The binder covers a patch of helices and adjoining loops on a bacterial DUF433 domain-containing protein. This surface is rich in acidic side chains, with aromatic and basic ones among them.

Target sequence: MIDWSTCPAVERDPARVSGAWLFCGTRVPVAALFENLEDDASVHQFVEWFPGVTMEQARTVLEQSARSALAVA

Starting antibody Fv: VH: QVQLVQSGAEVKKPGASVKVSCKGSGYTFTRHFMHWVRQAPGQRLEWIGEIHPDEGYTRYNQKFKGRVTLTVDISASTAYMELSSLRSEDTAVYYCARFNHDIGAFDIWGQGTLVTVSS VL: DVVMTQSPLSLPVTPGEPASISCRSSQSLVRRGGNVRLNWYLQKPGQSPQLLIYGVSNRFSGVPDRFSGSGSGTDFTLKISRVEAEDVGVYYCMQMNPSALTFGQGTKVEIK

Co-folded model of the target and the binder:
């Protein structure tokens, strides 16, 4: 289980997108990045397709995921 | 004023290469993907590829893979498209287009560069 | 690649009358996360393409409100409520996907 509360690139608000974790300043769920990667999109294509998401934010989310995978949860 | 200004028309023989330039002004060049699109006489617009100036990321239409190279010169705010092994069917107007990430579309286009390939 | 098919390919219109252009994709354009990247461009005679509509239905800055876009999934429409002389040119729809960006054939709108 990734603890998104420690990730500086994401936020959540119970009133927005059913309280999903979003990229800061957007209505784009963090899950959308991973869903699009599963559909063979690159991170660069994701950033191009989802307004407001920056390459830095996407990298930060990927780093958080990698750290969580290396840390036995 | 945001502008994309392209290099002038080119006439080439089959087998040669061409390099078209596209200079951006009036905006932060490194924050926008630059796309290249061509239009042969009487034909639809055809996407060639894209480049992210800051990271050097490129993606090409598979039709052109192996023959097209996209590059940038950040200090000159200029993108380049080089197409090699030219054929007569490569005769077209070549456009650069800036991608506006906030709206997901090409909001600024260059004036076009006619490349004529004749034997 | 996603094939984009426009109809009609030629559309002569009387000024002041409505016009409608269809664009159909060979597969759904809905991205995961609900995003749909379908855009409309106009290429006036002797000019570069210019953006009219982005994200199916959003007018770009400066585009008159007589232009509207609609559609979903695979079936999209551009409408001009009252065609004016400056609206002549070729209209293209365009989609974005992981493999390639593709355009429709174009619809040439001209005054009859």
């Amino acid at each position: 289980m990734i603890d998104w509360s420690t990730c500086p690139a994401v936020e959540r608000d119970p009133a927005r997108v059913s309280g999903a974790w979003l990229f800061c300043g957007t209505r784009v769920p963090v899950a959308a990045l991973f869903e699009n990667l599963e559909d063979d999109a690159s991170v660069h294509q994701f950033v191009e397709w989802f307004p407001g998401v920056t390459m830095e934010q996407a990298r930060t989310v990927l780093e958080q995921s990698a750290r969580s995978a290396l840390a036995v949860a | 004023q945001v502008q994309l200004v392209q290099s002038g028309a080119e006439v080439k023989k089959p087998g040669a290469s061409v390099k078209v330039s596209c200079k951006g002004s009036g905006y932060t060049f490194t924050r926008h993907f630059m796309h290249w699109v061509r239009q042969a006489p009487g034909q639809r617009l055809e996407w060639i590829g894209e480049i992210h100036p800051d990271e050097g990321y490129t993606r090409y239409n598979q039709k052109f893979k192996g023959r097209v190279t996209l590059t940038v010169d950040i200090s000159a705010s200029t993108a380049y498209m080089e197409l090699s092994s030219l054929r007569s069917e490569d005769t077209a107007v070549y456009y650069c287009a800036r991608f506006n990430h906030d709206i997901g579309a090409f909001d600024i286009w260059g004036q076009g560069t006619l490349v004529t390939v004749s034997s | 690649d996603v094939v984009m098919t426009q109809s009609p390919l030629s559309l002569p219109v009387t000024p002041g009358e409505p016009a409608s252009i269809s664009c159909r994709s060979s597969q759904s354009l809905v991205r995961r996360g609900g995003n749909v990247r379908l855009n409309w461009y106009l290429q006036k005679p002797g000019q570069s393409p210019q953006l009219l509509i982005y994200g199916v239905s959003n007018r770009f800055s400066g585009v008159p409100d007589r232009f509207s876009g609609s559609g979903s999934g695979t079936d999209f429409t551009l409408k001009i409520s009252r065609v004016e002389a400056e609206d002549v040119g070729v209209y293209y729809c365009m989609q974005m996907n992981p493999s390639a960006l593709t355009f429709g054939q174009g619809t040439k709108v001209e005054i009859k």

Numbering runs sequentially along each chain, not by an antibody scheme. All structures and changes in binding here are computed, and none has been checked by measurement. Each variant is compared with the reference, the best design so far.

## Variant 1: light N97G

The swap removes an asparagine side chain from CDR-L3. Its contacts are unknown, since the starting design cannot be placed reliably on the target. The N97G variant is predicted to bind better and becomes the reference. Light G97 only grazes target Q45 and W49, so the benefit may come from reduced crowding or a more flexible backbone.

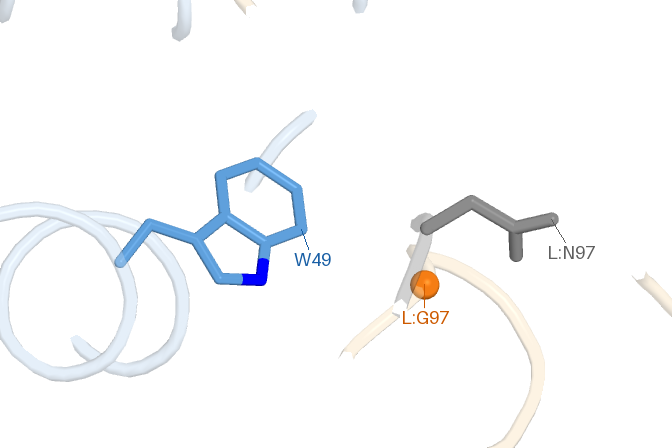
Light N97G beside target W49, with the old side chain in gray, the new residue in orange and the target in blue. Dashes in these pictures mark polar contacts in a single prediction; the text counts only contacts that most of the models share.

## Variant 2: heavy G104S

Heavy G104, in CDR-H3, brushes target E48 and P51. The G104S variant's affinity is estimated to be far lower than the reference's. No dependable binding arrangement emerges. Serine may not fit here, or the loop may need glycine's backbone freedom.

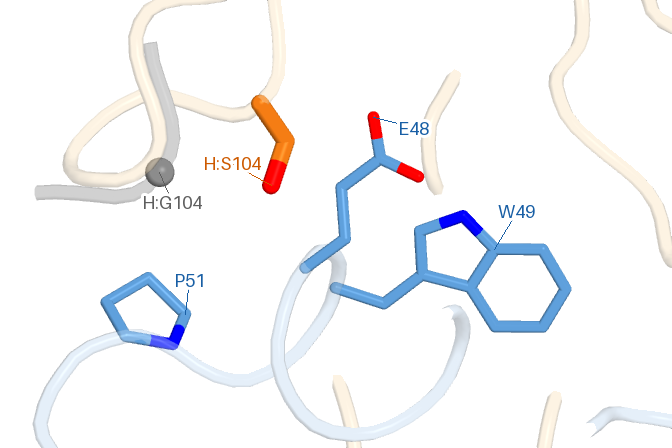
Heavy G104S with target E48, W49 and P51.

## Variant 3: heavy Y57V, light N35F and light R37Y

Heavy Y57 hydrogen-bonds to target S42 and rests against H44. In CDR-L1, light N35 hydrogen-bonds to the target W49 backbone and touches F50, while light R37 lies against target W49 and P51. Together, the swaps are predicted to hurt binding badly. The modelled complex becomes uncertain. Lost hydrogen bonds and bulky new rings could both contribute, but no single swap can be blamed.

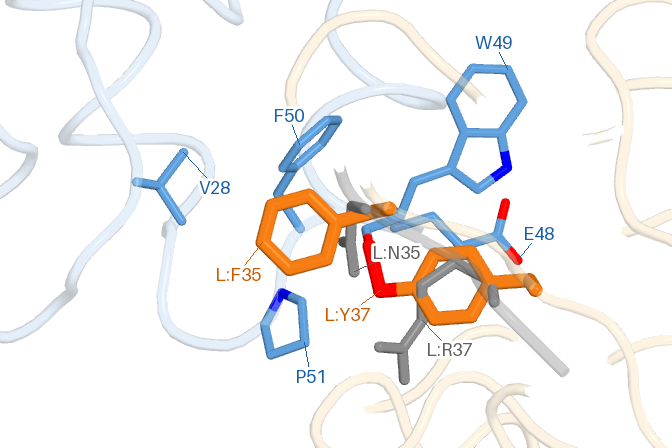
Light R37Y and N35F with target V28, E48, W49, F50 and P51.

## Variant 4: light R32S

Light R32, in CDR-L1, forms salt bridges with target E38 and D39. It also leans on target E35, hydrogen-bonds to that residue's backbone, and uses its own backbone to bond with target N36. The interface after R32S is expected to be much less stable. The binder has no reliable placement, plausibly because short, neutral serine cannot anchor the loop to this acidic cluster.

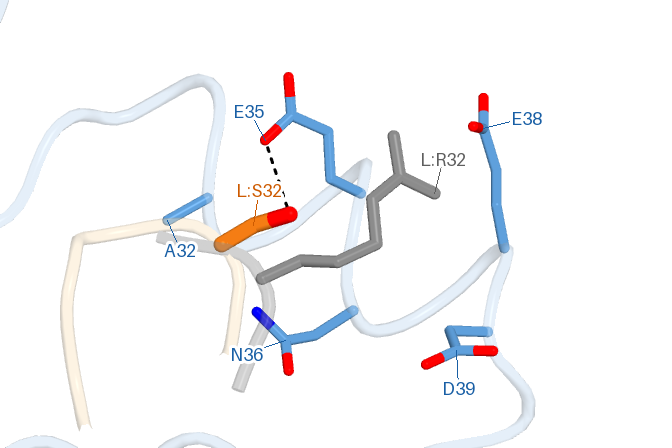
Light R32S with target A32, E35, N36, E38 and D39.

## Variant 5: heavy E55D

Heavy E55, in CDR-H2, makes a salt bridge with target R59. What E55D does is boost predicted binding, and the swap is carried forward. Heavy D55 keeps the bridge and adds a hydrogen bond to target H44. Nearby, heavy H52 now meets target H44, and heavy D54 pairs with target R59. The shorter acid probably lets the loop settle closer.

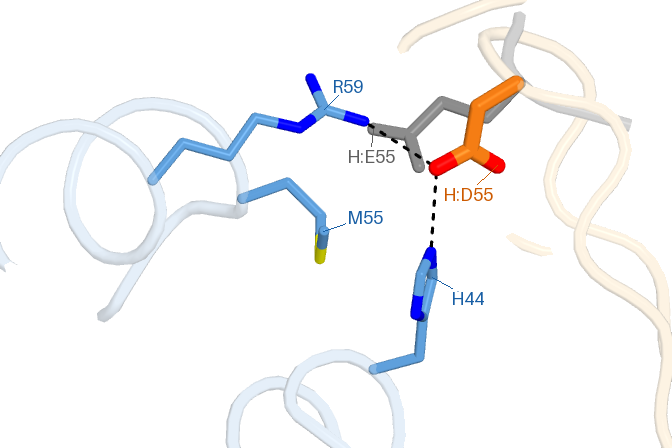
Heavy E55D with target H44, M55 and R59.

## Variant 6: heavy H35Y

Heavy H35, in CDR-H1, hydrogen-bonds to target E48. The H35Y variant is predicted to bind far worse. Its contacts cannot be assigned with confidence, but tyrosine may be too long for the space beside that glutamate.

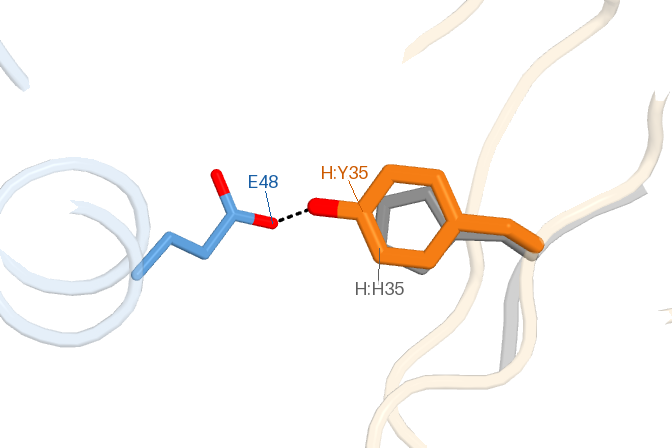
Heavy H35Y beside target E48.

## Variant 7: light G97L

In the current reference, light G97 makes only glancing contact with target W49. Affinity with G97L is estimated to be far lower, and no convincing complex forms. Glycine outperforms both asparagine and leucine, which suggests a tight space or a backbone turn that disfavors side chains.

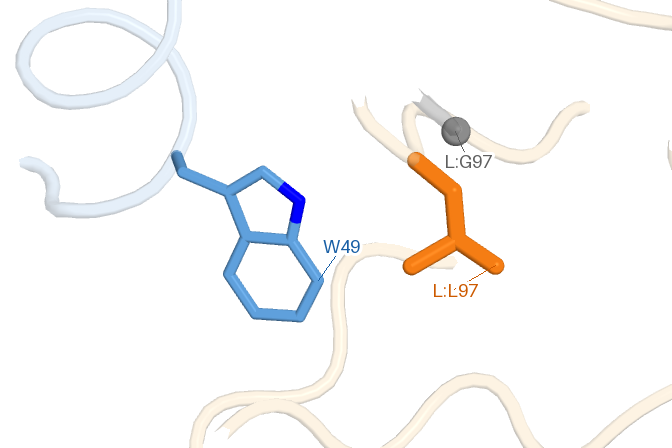
Light G97L beside target W49.

## Variant 8: light R32S

This swap recurs on a reference that now carries heavy D55. Light R32 still bridges to target E38 and D39 and hydrogen-bonds with E35 and N36. R32S again hurts predicted binding, though by less. This time the complex can be modelled, and serine merely skims target E35 and F50. Losing the arginine's polar network is the likely cost.

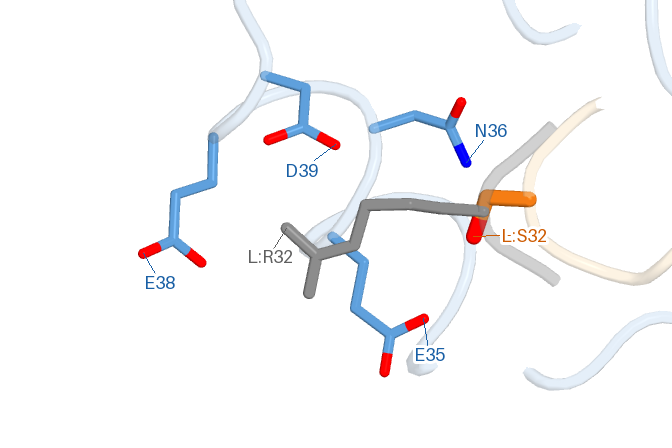
Light R32S with target E35, N36, E38 and D39.

## Variant 9: heavy E50L

Heavy E50, in CDR-H2, holds its negative charge close to that of target E48. The modelled interface after E50L is about as stable as before, so the reference stands.

Leucine rests against target E48, which gains a salt bridge with heavy R59 but loses its hydrogen bond with heavy H35. Heavy H101 bonds to the target V53 backbone and light M96 meets target W49, while heavy F33 leaves target H44 and heavy D54 leaves target R59. These trades may offset any relief from repulsion.

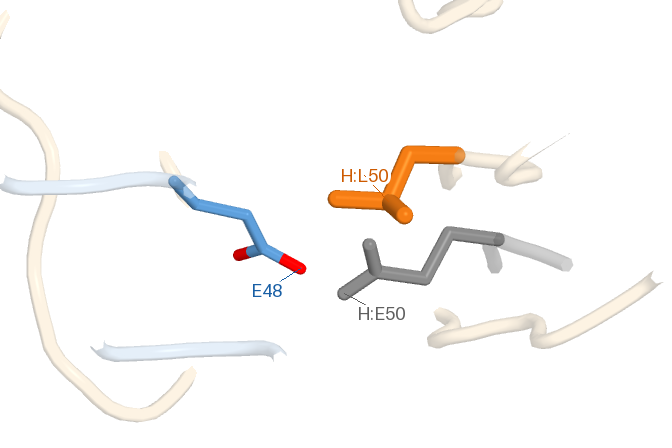
Heavy E50L beside target E48.

## Variant 10: light M96F

Light M96, in CDR-L3, lies against target E48, and its backbone hydrogen-bonds to target W49. The computed effect of M96F is to reduce binding. Phenylalanine touches target W49 but keeps neither original interaction. Contacts also vanish between heavy D54 and target R59, heavy H101 and target G52, and light R37 and target P51. The rigid ring may shift the whole interface.

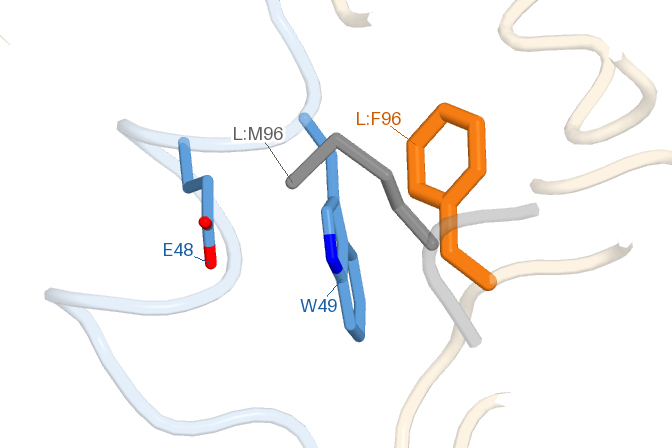
Light M96F with target E48 and W49.

## Variant 11: heavy Y57Q

Heavy Y57, in CDR-H2, hydrogen-bonds to target S42 and sits against both S42 and H44. The Y57Q variant is predicted to bind about the same and is not kept. Glutamine retains only the target H44 contact. Heavy H101 gains a bond to the target V53 backbone, while heavy D54 loses its salt bridge. The aromatic ring appears dispensable.

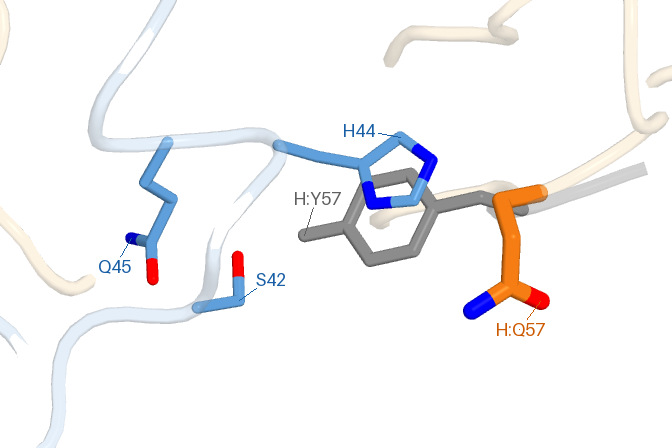
Heavy Y57Q with target S42, H44 and Q45.

## Variant 12: heavy H52Y

Heavy H52, in CDR-H2, rests on target H44. The H52Y variant's affinity is estimated to be higher, making it the new reference. Tyrosine keeps that contact and reaches target M55, so the larger ring may help by covering more nonpolar surface.

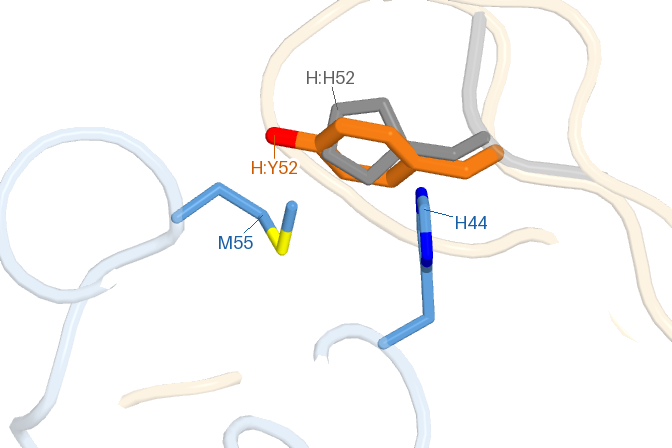
Heavy H52Y with target H44 and M55.

## Variant 13: heavy D55Y

Heavy D55 hydrogen-bonds to target H44 and forms a salt bridge with target R59. D55Y is expected to hurt binding. Tyrosine lies along target R59 and hydrogen-bonds to it, and heavy F33 gains contact with target M55. However, the bond to target H44 and the bridges from heavy D54 and D55 disappear. A compact acid seems to suit this basic spot better.

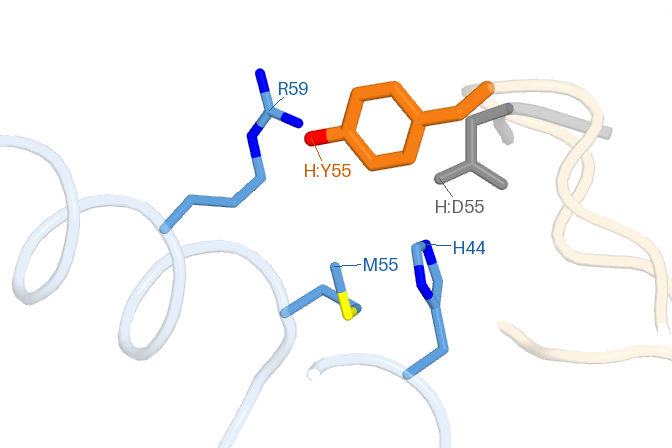
Heavy D55Y with target H44, M55 and R59.

## Variant 14: heavy E50S, heavy H101M and light P98L

Heavy E50 sits near the like-charged target E48. Heavy H101, in CDR-H3, shares a backbone-to-backbone hydrogen bond with target G52. Light P98, in CDR-L3, touches target W49 and bonds through its backbone to target Q45. The interface after these swaps is predicted to be more stable, and all three are carried forward.

Heavy S50 makes no persistent target contact, and the backbone bonds survive. Heavy M101 adds packing against target V47, light L98 extends to target D40 and A41, and light M96 settles against target W49. Added packing or reduced repulsion could explain the gain, but this variant cannot separate them.

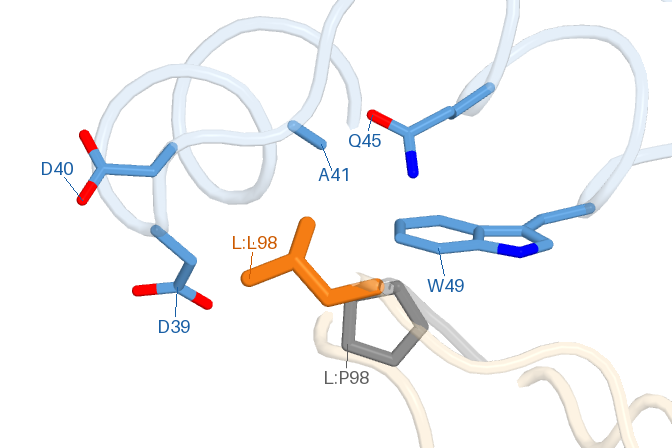
Light P98L with target D39, D40, A41, Q45 and W49.

## Variant 15: heavy S50E

This swap returns glutamate to heavy position 50, where serine has no lasting contact with the target. S50E leaves predicted binding essentially as it was, so serine stays. The like-charge approach to target E48 returns, and heavy Y57 gains packing against target S42. The previous gain therefore probably owes more to heavy H101M, light P98L or both.

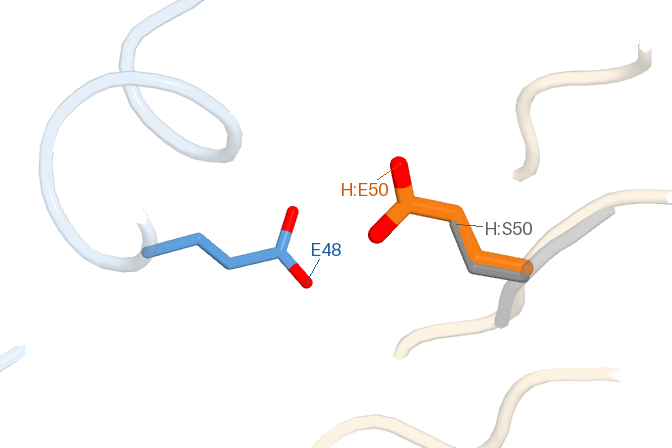
Heavy S50E beside target E48.

## Variant 16: heavy Y52N

Heavy Y52 lies against target H44 and M55. The Y52N variant is predicted to bind about as well, and the reference is unchanged. Asparagine touches only target H44, but heavy F33 picks up target M55 and heavy M101 meets target E48. The heavy D54 salt bridge and heavy Y57 hydrogen bond are lost. A large ring seems unnecessary here, perhaps because a neighbor can cover the target methionine instead.

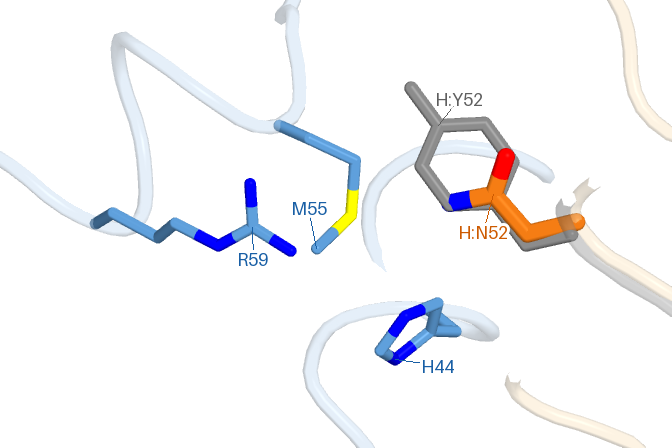
Heavy Y52N with target H44, M55 and R59.

## What the predictions favor

The best design overall is variant 14, predicted to bind far better than the start, with a confidently modelled interface. It carries heavy E50S, H52Y, E55D and H101M, plus light N97G and P98L.

Final sequence: VH: QVQLVQSGAEVKKPGASVKVSCKGSGYTFTRHFMHWVRQAPGQRLEWIGSIYPDDGYTRYNQKFKGRVTLTVDISASTAYMELSSLRSEDTAVYYCARFNMDIGAFDIWGQGTLVTVSS VL: DVVMTQSPLSLPVTPGEPASISCRSSQSLVRRGGNVRLNWYLQKPGQSPQLLIYGVSNRFSGVPDRFSGSGSGTDFTLKISRVEAEDVGVYYCMQMGLSALTFGQGTKVEIK

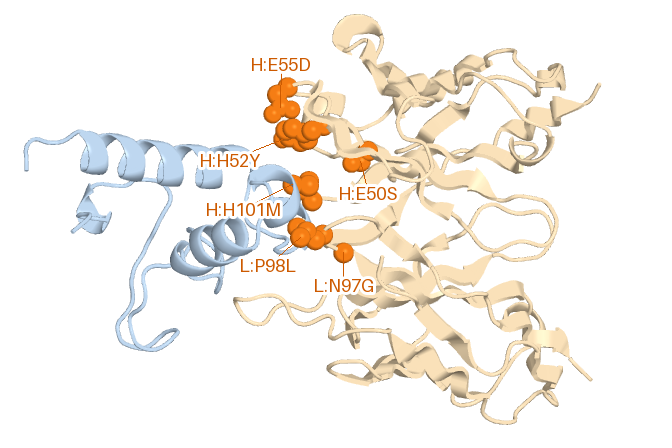
The whole final complex, with the target in pale blue, the binder in pale orange and side chains that differ from the start as orange spheres.

The predictions favor complementary charges: arginine at light 32 for target E38 and D39, and a short acid at heavy 55 for target H44 and R59. Around target V47, E48 and W49, they favor flexible nonpolar side chains, with methionine at light 96 and, supported only jointly, methionine at heavy 101 and leucine at light 98. Histidine at heavy 35 supplies a polar partner for target E48. Light N35 and R37 cover target W49 through P51, though neither is tested alone.

Some positions are more forgiving. Heavy 50 accepts glutamate, leucine or serine, heavy 57 accepts tyrosine or glutamine, and at heavy 52 asparagine roughly matches tyrosine, which beats histidine. The changes to avoid, on these predictions, are removing the charge at light 32 or heavy 55, placing large rings at heavy 35 or light 96, and adding side chains to the glycines at light 97 and heavy 104.